# Mutating a nanobody against a Prevotellaceae PKD domain-containing protein

The target was a PKD domain-containing protein from Prevotellaceae.

Target sequence: MTIDFDFTVAINDIAPGTVSIINKSKGGSQYEWTFEGGIPSTSNQQHPGTITFADGGEHKIHLRVFNGSKYEERTKTLTLQPPIQADF

Starting nanobody, numbered sequentially: QVQLQESGGGSVQAGGSLRLSCVASGSVSSIIDTDWYRQAPGKQRELVAGILSSGLTLYGDFVKGRFTISRDNAKNTVYLQMDSLKPEDTAVYYCAARRFGRDGYVIAYWGHGTQVTVSS

All structures and outcomes here were computational predictions, not laboratory measurements.

## Trial 1: Ile32 to Leu, Leu56 to Phe

These mutations changed the binder's first and second binding loops, CDR1 and CDR2. The starting design, as the current lead, could not be placed reliably on the target, so its contacts were unknown. The variant was predicted to bind worse. Its placement was also uncertain, leaving no structural explanation.

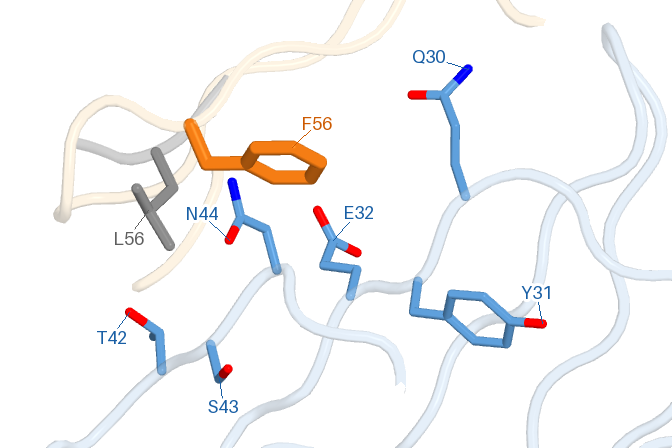
Leu56 to Phe near target Glu32, Thr42 and Asn44, with the old side chain gray, the new one orange and target residues blue. Throughout, dashed lines are the polar contacts of just the one model drawn; some don't hold up in repeat predictions, and the text doesn't count them.

## Trial 2: Arg98 to Glu, Phe100 to Leu

The binder's third loop, CDR3, underwent a charge reversal and lost an aromatic ring, both at positions without known partners. Binding was expected to be weaker than the current lead's. No dependable pose emerged to show why.

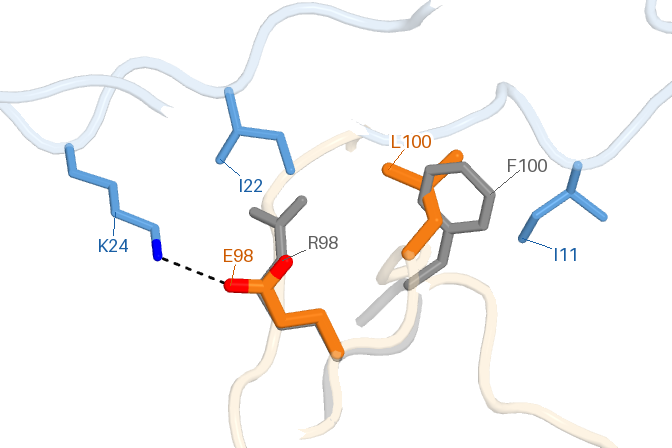
Arg98 to Glu and Phe100 to Leu near target Ile11, Ile22 and Lys24, with the old binder laid onto the new pose.

## Trial 3: Leu52 to Ile, Ser54 to Tyr, Phe100 to Tyr

Two mutations fell in CDR2 and one in CDR3, none with established contacts. The predicted effect on binding was unfavorable. The variant's position remained unresolved, and no single mutation could be blamed.

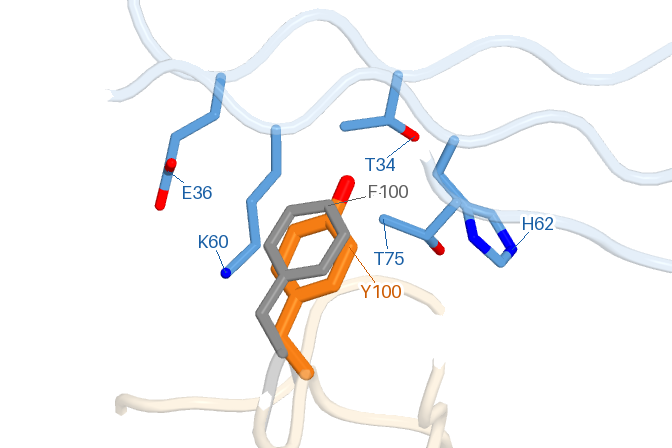
Phe100 to Tyr near target Thr34, Glu36 and His62.

## Trial 4: Asp33 to Arg, Arg98 to Tyr

CDR1 traded an acid for a base, and CDR3 a base for an aromatic, again without known partners. In modelled binding, the variant underperformed the current lead. It offered no trustworthy contacts to interpret.

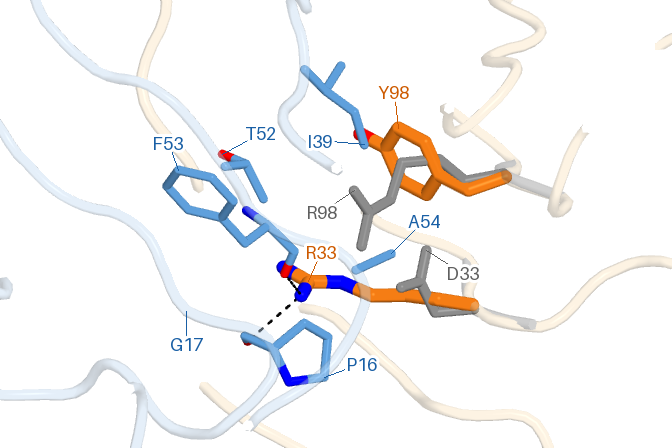
Asp33 to Arg and Arg98 to Tyr near target Pro16, Ile39 and Phe53, with the old binder laid onto the new pose.

## Trial 5: Leu52 to Arg, Asp103 to Asn

Both mutations made the binder more positive, at CDR2 and CDR3 sites whose contacts were undefined. Relative to the current lead, they lowered predicted affinity. The added charge did not settle the pose.

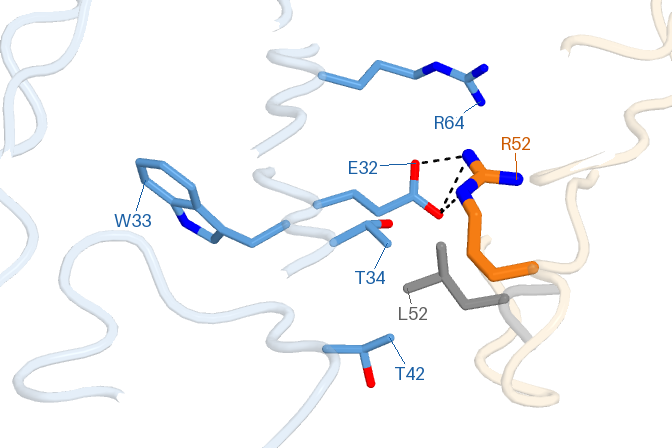
Leu52 to Arg near target Glu32, Thr34 and Arg64.

## Trial 6: Leu58 to His, Asp103 to Ala

CDR2 gained a polar ring and CDR3 lost an acid, where neither old residue had an identifiable partner. This variant was predicted to bind less well. Its placement stayed doubtful, so the starting design remained the current lead.

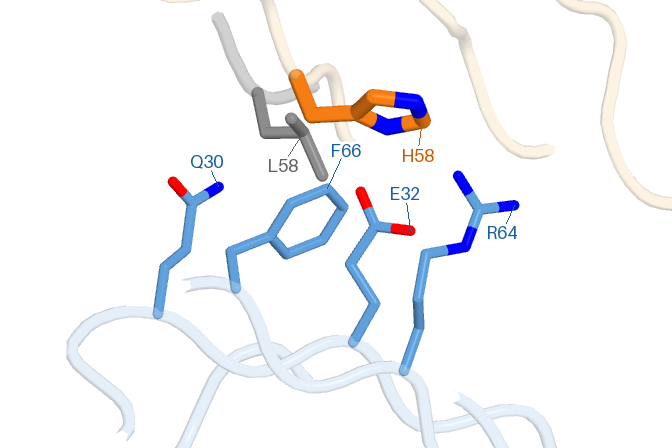
Leu58 to His near target Glu32 and Phe66.

## Trial 7: Leu56 to Phe, Leu58 to His

Two CDR2 leucines with no defined contacts became rings. Binding was expected to be stronger than the current lead's, and both mutations were carried forward.

A credible pose appeared. Binder Phe56 rested against target loop residues Ser43 and Asn44, while binder His58 hydrogen-bonded to target Glu32 and leaned on target Phe66. Histidine plausibly suited this spot by offering both a flat face and a hydrogen-bond donor. Each mutation had lost ground alongside a different partner, so neither could take sole credit.

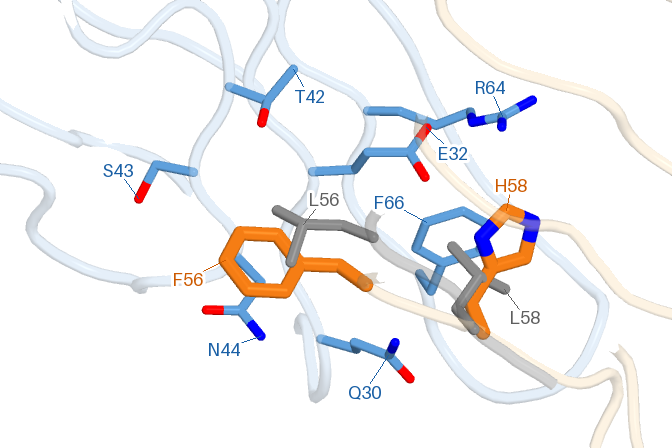
Leu58 to His and Leu56 to Phe near target Glu32, Ser43, Asn44 and Phe66.

## Trial 8: Asp33 to Asn, Leu52 to His

Binder Asp33 in CDR1 sat close to the like-charged target Glu32, which binder Leu52 in CDR2 also touched. The predicted effect was favorable, and the variant became the current lead.

Binder Asn33 only grazed target Glu32 and Arg64. Binder His52 lay against target Glu32 and Thr42 and hydrogen-bonded to Thr34. Relieved repulsion and the new bond may have outweighed losses elsewhere, including hydrogen bonds from binder Ser54 and His58.

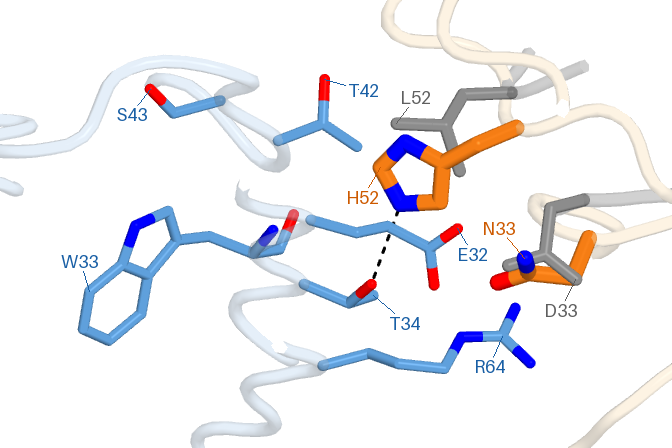
Leu52 to His and Asp33 to Asn near target Glu32, Thr34, Thr42 and Arg64.

## Trial 9: His58 to Trp, Arg98 to Leu

Binder His58 touched target Phe66. Binder Arg98 formed a salt bridge with target Glu73 but lay near the positive target Arg64. In predicted binding, the variant fell far below the current lead and could no longer be placed reliably. Tryptophan may have been too bulky, or leucine unsuited to charged neighbors.

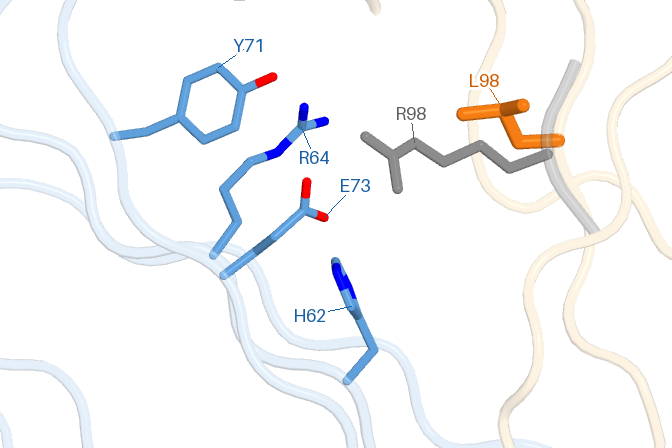
Arg98 to Leu near target Arg64 and Glu73, with the variant laid onto the earlier pose.

## Trial 10: Asn33 to Leu, Phe100 to Trp

Binder Asn33 brushed target Glu32 and Arg64, while binder Phe100 covered target Thr34, Glu36, Lys60, His62 and Thr75. Against the current lead, the pair lowered predicted affinity.

Binder Leu33 pressed against target Arg64 and binder Ile32 reached target His62, but Trp100 lost target Thr75. The larger ring may have fitted less well, or leucine may have been too greasy for its polar surroundings.

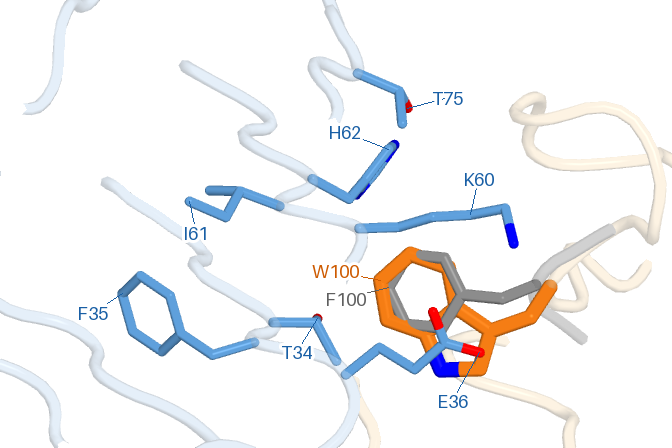
Phe100 to Trp near target Thr34, Glu36, Lys60, His62 and Thr75.

## Trial 11: Arg98 to Tyr, Gly104 to Leu

In CDR3, binder Arg98 paired with target Glu73, and binder Gly104 skimmed target Lys60 and Thr75. The variant was predicted to bind far worse. Its pose became uncertain, perhaps because position 98 lost its charge or because leucine restricted a loop that relied on glycine's flexibility.

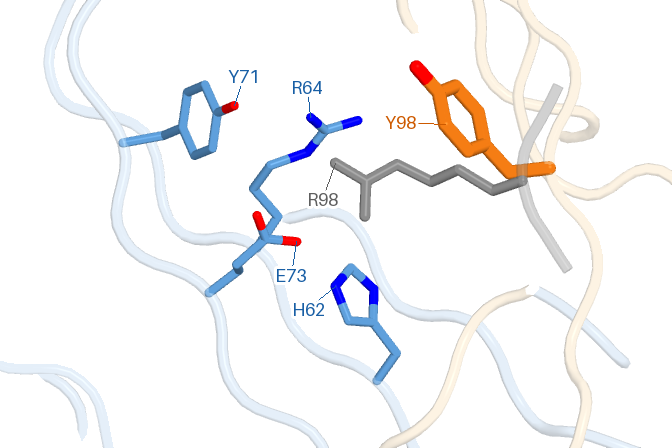
Arg98 to Tyr near target Arg64 and Glu73, with the variant laid onto the earlier pose.

## Trial 12: Asn33 to Val, Ser54 to Asn, Phe100 to Tyr

Binder Asn33 lay lightly against target Glu32 and Arg64, binder Ser54 met target Thr42, and binder Phe100 spanned the patch around target His62. Binding was expected to be much weaker than the current lead's. No dependable pose survived, so the cost of tyrosine's hydroxyl, if any, could not be separated from the other changes.

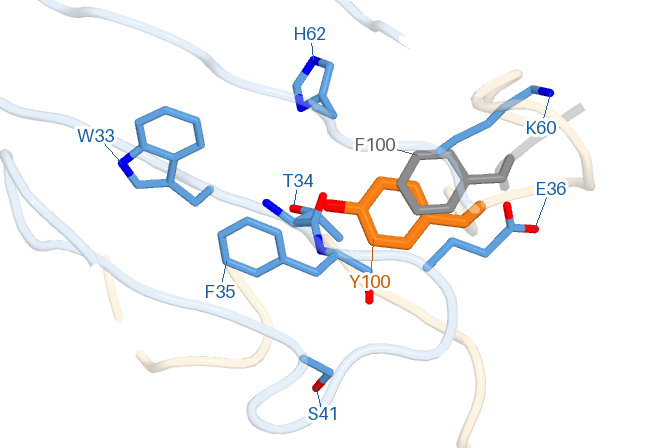
Phe100 to Tyr near target Thr34, Glu36 and His62, with the variant laid onto the earlier pose.

## Trial 13: Ser54 to Thr, Phe56 to Trp, Gly101 to Gln

Binder Ser54 rested on target Thr42, while binder Phe56 and Gly101 made glancing contact with target Glu32 and Lys60, respectively. The computed effect on binding was unfavorable.

Binder Trp56 spread over target Thr42, Ser43 and Asn44, and binder framework residues Tyr37 and Phe62 reached target Tyr71 and Ser69. However, binder Thr54 hardly met target Thr42, and binder Gln101 found no steady partner. The contacts did not clearly explain the decline.

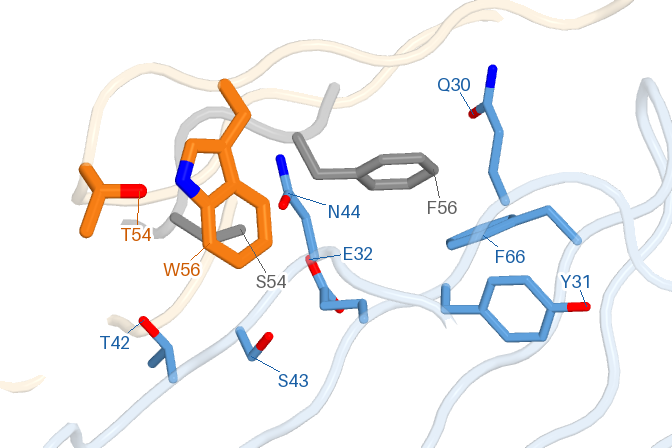
Phe56 to Trp and Ser54 to Thr near target Thr42, Ser43 and Asn44.

## Trial 14: Ser54 to Arg, Arg98 to Pro

Binder Ser54 touched target Thr42, and binder Arg98 bridged to target Glu73. The variant's modelled binding badly trailed the current lead's, and its placement was unreliable. Proline may have distorted the base of CDR3 besides removing a charge, or arginine may have crowded position 54.

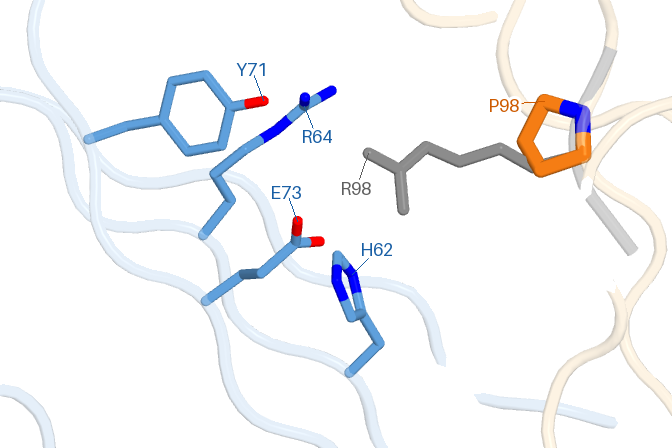
Arg98 to Pro near target Arg64 and Glu73, with the variant laid onto the earlier pose.

## Trial 15: His52 to Tyr, Ser54 to Leu

Binder His52 hydrogen-bonded to target Thr34 and touched Glu32 and Thr42, the last also met by binder Ser54. Compared with the current lead, these mutations sharply lowered predicted affinity. The pose became doubtful, suggesting that this part of CDR2 had little room for larger side chains.

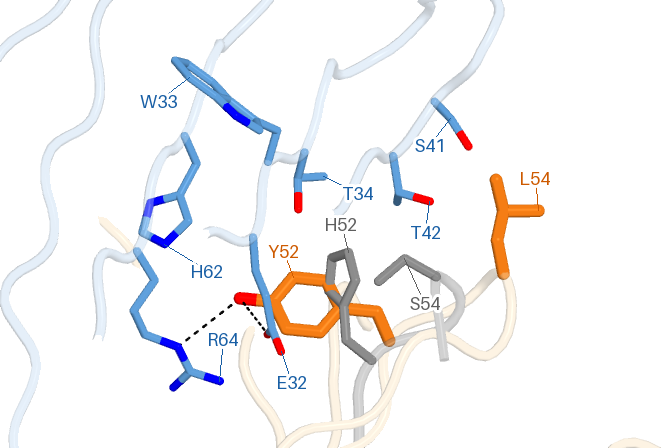
His52 to Tyr and Ser54 to Leu near target Glu32, Thr34 and Thr42.

## Trial 16: Ile32 to Leu, Arg98 to Glu, Arg102 to Ser

Binder Ile32 touched target Thr34, binder Arg98 lay between target Arg64 and Glu73, and binder Arg102 grazed target Lys60. The variant was predicted to bind better and became the current lead.

Binder Leu32 added target His62, while Ser102 still skimmed target Lys60. Binder Asn33 and Phe100 gained packing against target Arg64 and Ile61, respectively. Binder Glu98 gave up the salt bridge and now faced a like charge in target Glu73. Removing positive charge near target Arg64 and Lys60 may have compensated. Leu32 and Glu98 had both appeared in losing variants before a pose was established, so context probably mattered.

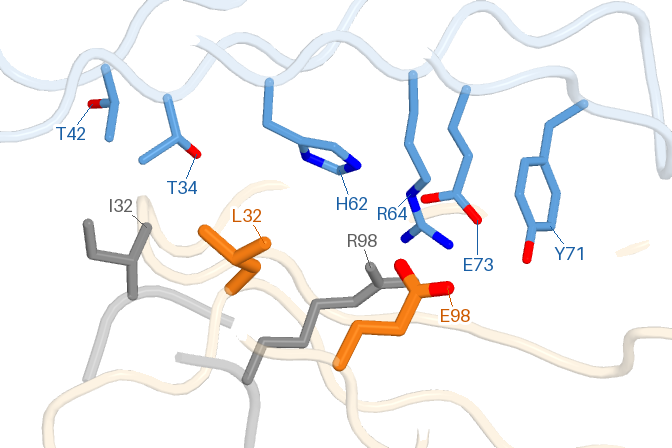
Arg98 to Glu and Ile32 to Leu near target Thr34, His62, Arg64 and Glu73.

## Trial 17: Asn33 to Ser, Phe56 to Leu

Binder Asn33 lay against target Arg64, and binder Phe56 against target Asn44. Binding was expected to be far weaker than the current lead's.

Binder Ser33 hydrogen-bonded to target Arg64, but binder Leu56 only brushed target Gln30, Tyr31, Glu32 and Asn44. Binder His58 exchanged bonds to target Gln30 and Gly68 for one to Glu32, and binder Glu98 gained a salt bridge to target Arg64. The new polar contacts may not have made up for the ring's packing, though neither mutation was tested alone.

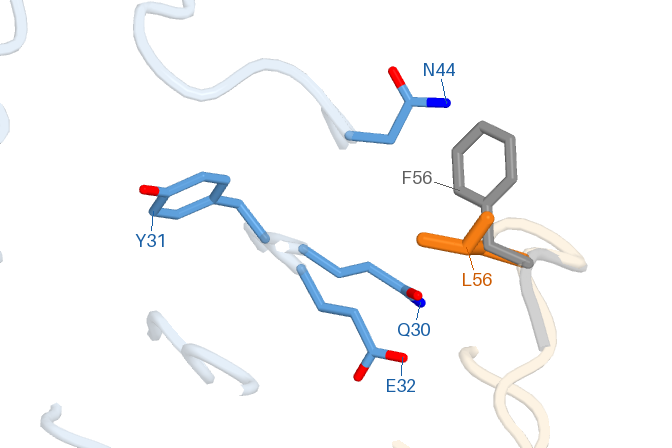
Phe56 to Leu near target Gln30, Tyr31, Glu32 and Asn44.

## Trial 18: Ser54 to Gly, Arg99 to Thr

Binder Ser54 rested on target Thr42, while binder Arg99 in CDR3 had no steady partner. The predicted effect was favorable, and both mutations were kept.

Binder Gly54 scarcely reached target Thr42, and Thr99 remained unengaged. Elsewhere, binder Asn33 hydrogen-bonded to target Arg64, binder His52 bonded to the backbone of target Trp33, and binder Phe56 settled against target Glu32. Binder His58 lost its bonds to target Gln30 and Gly68. The benefit was probably indirect, perhaps through glycine letting CDR2 adjust.

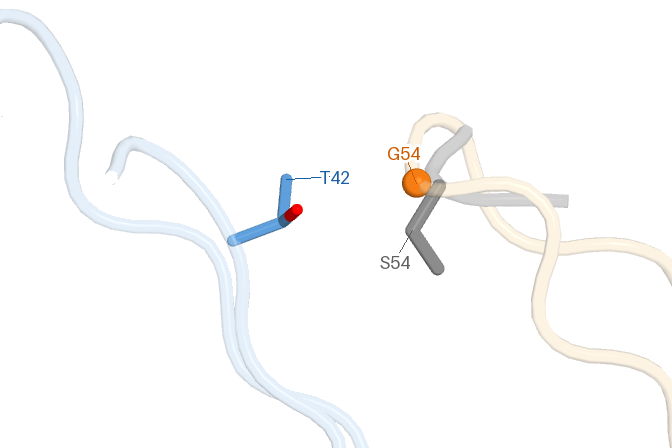
Ser54 to Gly near target Thr42.

## What the target wanted from a binder

The best design combined the mutations of trials 7, 8, 16 and 18. It was predicted to bind far better than the start, with a confidently modelled interface.

Final sequence: QVQLQESGGGSVQAGGSLRLSCVASGSVSSILNTDWYRQAPGKQRELVAGIHSGGFTHYGDFVKGRFTISRDNAKNTVYLQMDSLKPEDTAVYYCAAETFGSDGYVIAYWGHGTQVTVSS

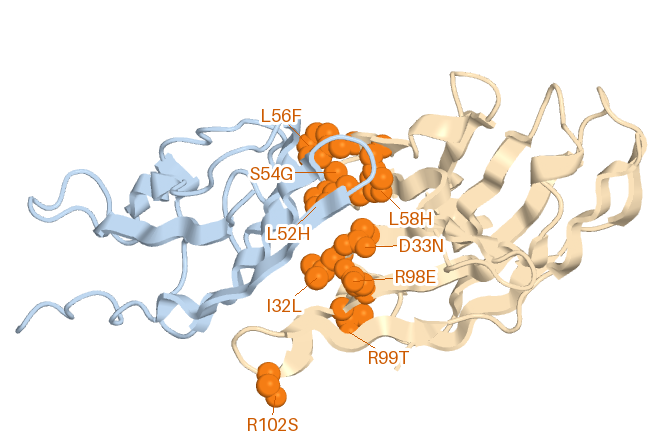
The final complex, with the target pale blue, the binder pale orange and side chains that differ from the start as orange spheres.

The predictions favored rings laid across the target's largely polar strands and adjoining loops. In CDR2, binder His52 and His58 combined packing with hydrogen bonds around target Glu32 and Thr34, while Phe56 covered target Glu32 and Thr42 through Asn44. Binder Phe100 and the hydrophobic Leu32 shared the patch around target Thr34 and His62.

Target Arg64 favored polar or acidic partners: it hydrogen-bonded to binder Asn33 and formed salt bridges with binder Asp35 and Glu98, despite the latter's proximity to target Glu73. At the edges, binder Tyr37 and Leu47 held target Tyr71, binder Asp61 bonded to target Ser69, and binder Gly101 and Asp103 bonded to target Lys60 and Thr77, respectively.

The predictions disfavored variants with an acid at binder position 33, anything larger than serine at 54, an uncharged residue at 98, or replacements for the four rings. Because every trial combined mutations, these were inferred preferences rather than isolated effects.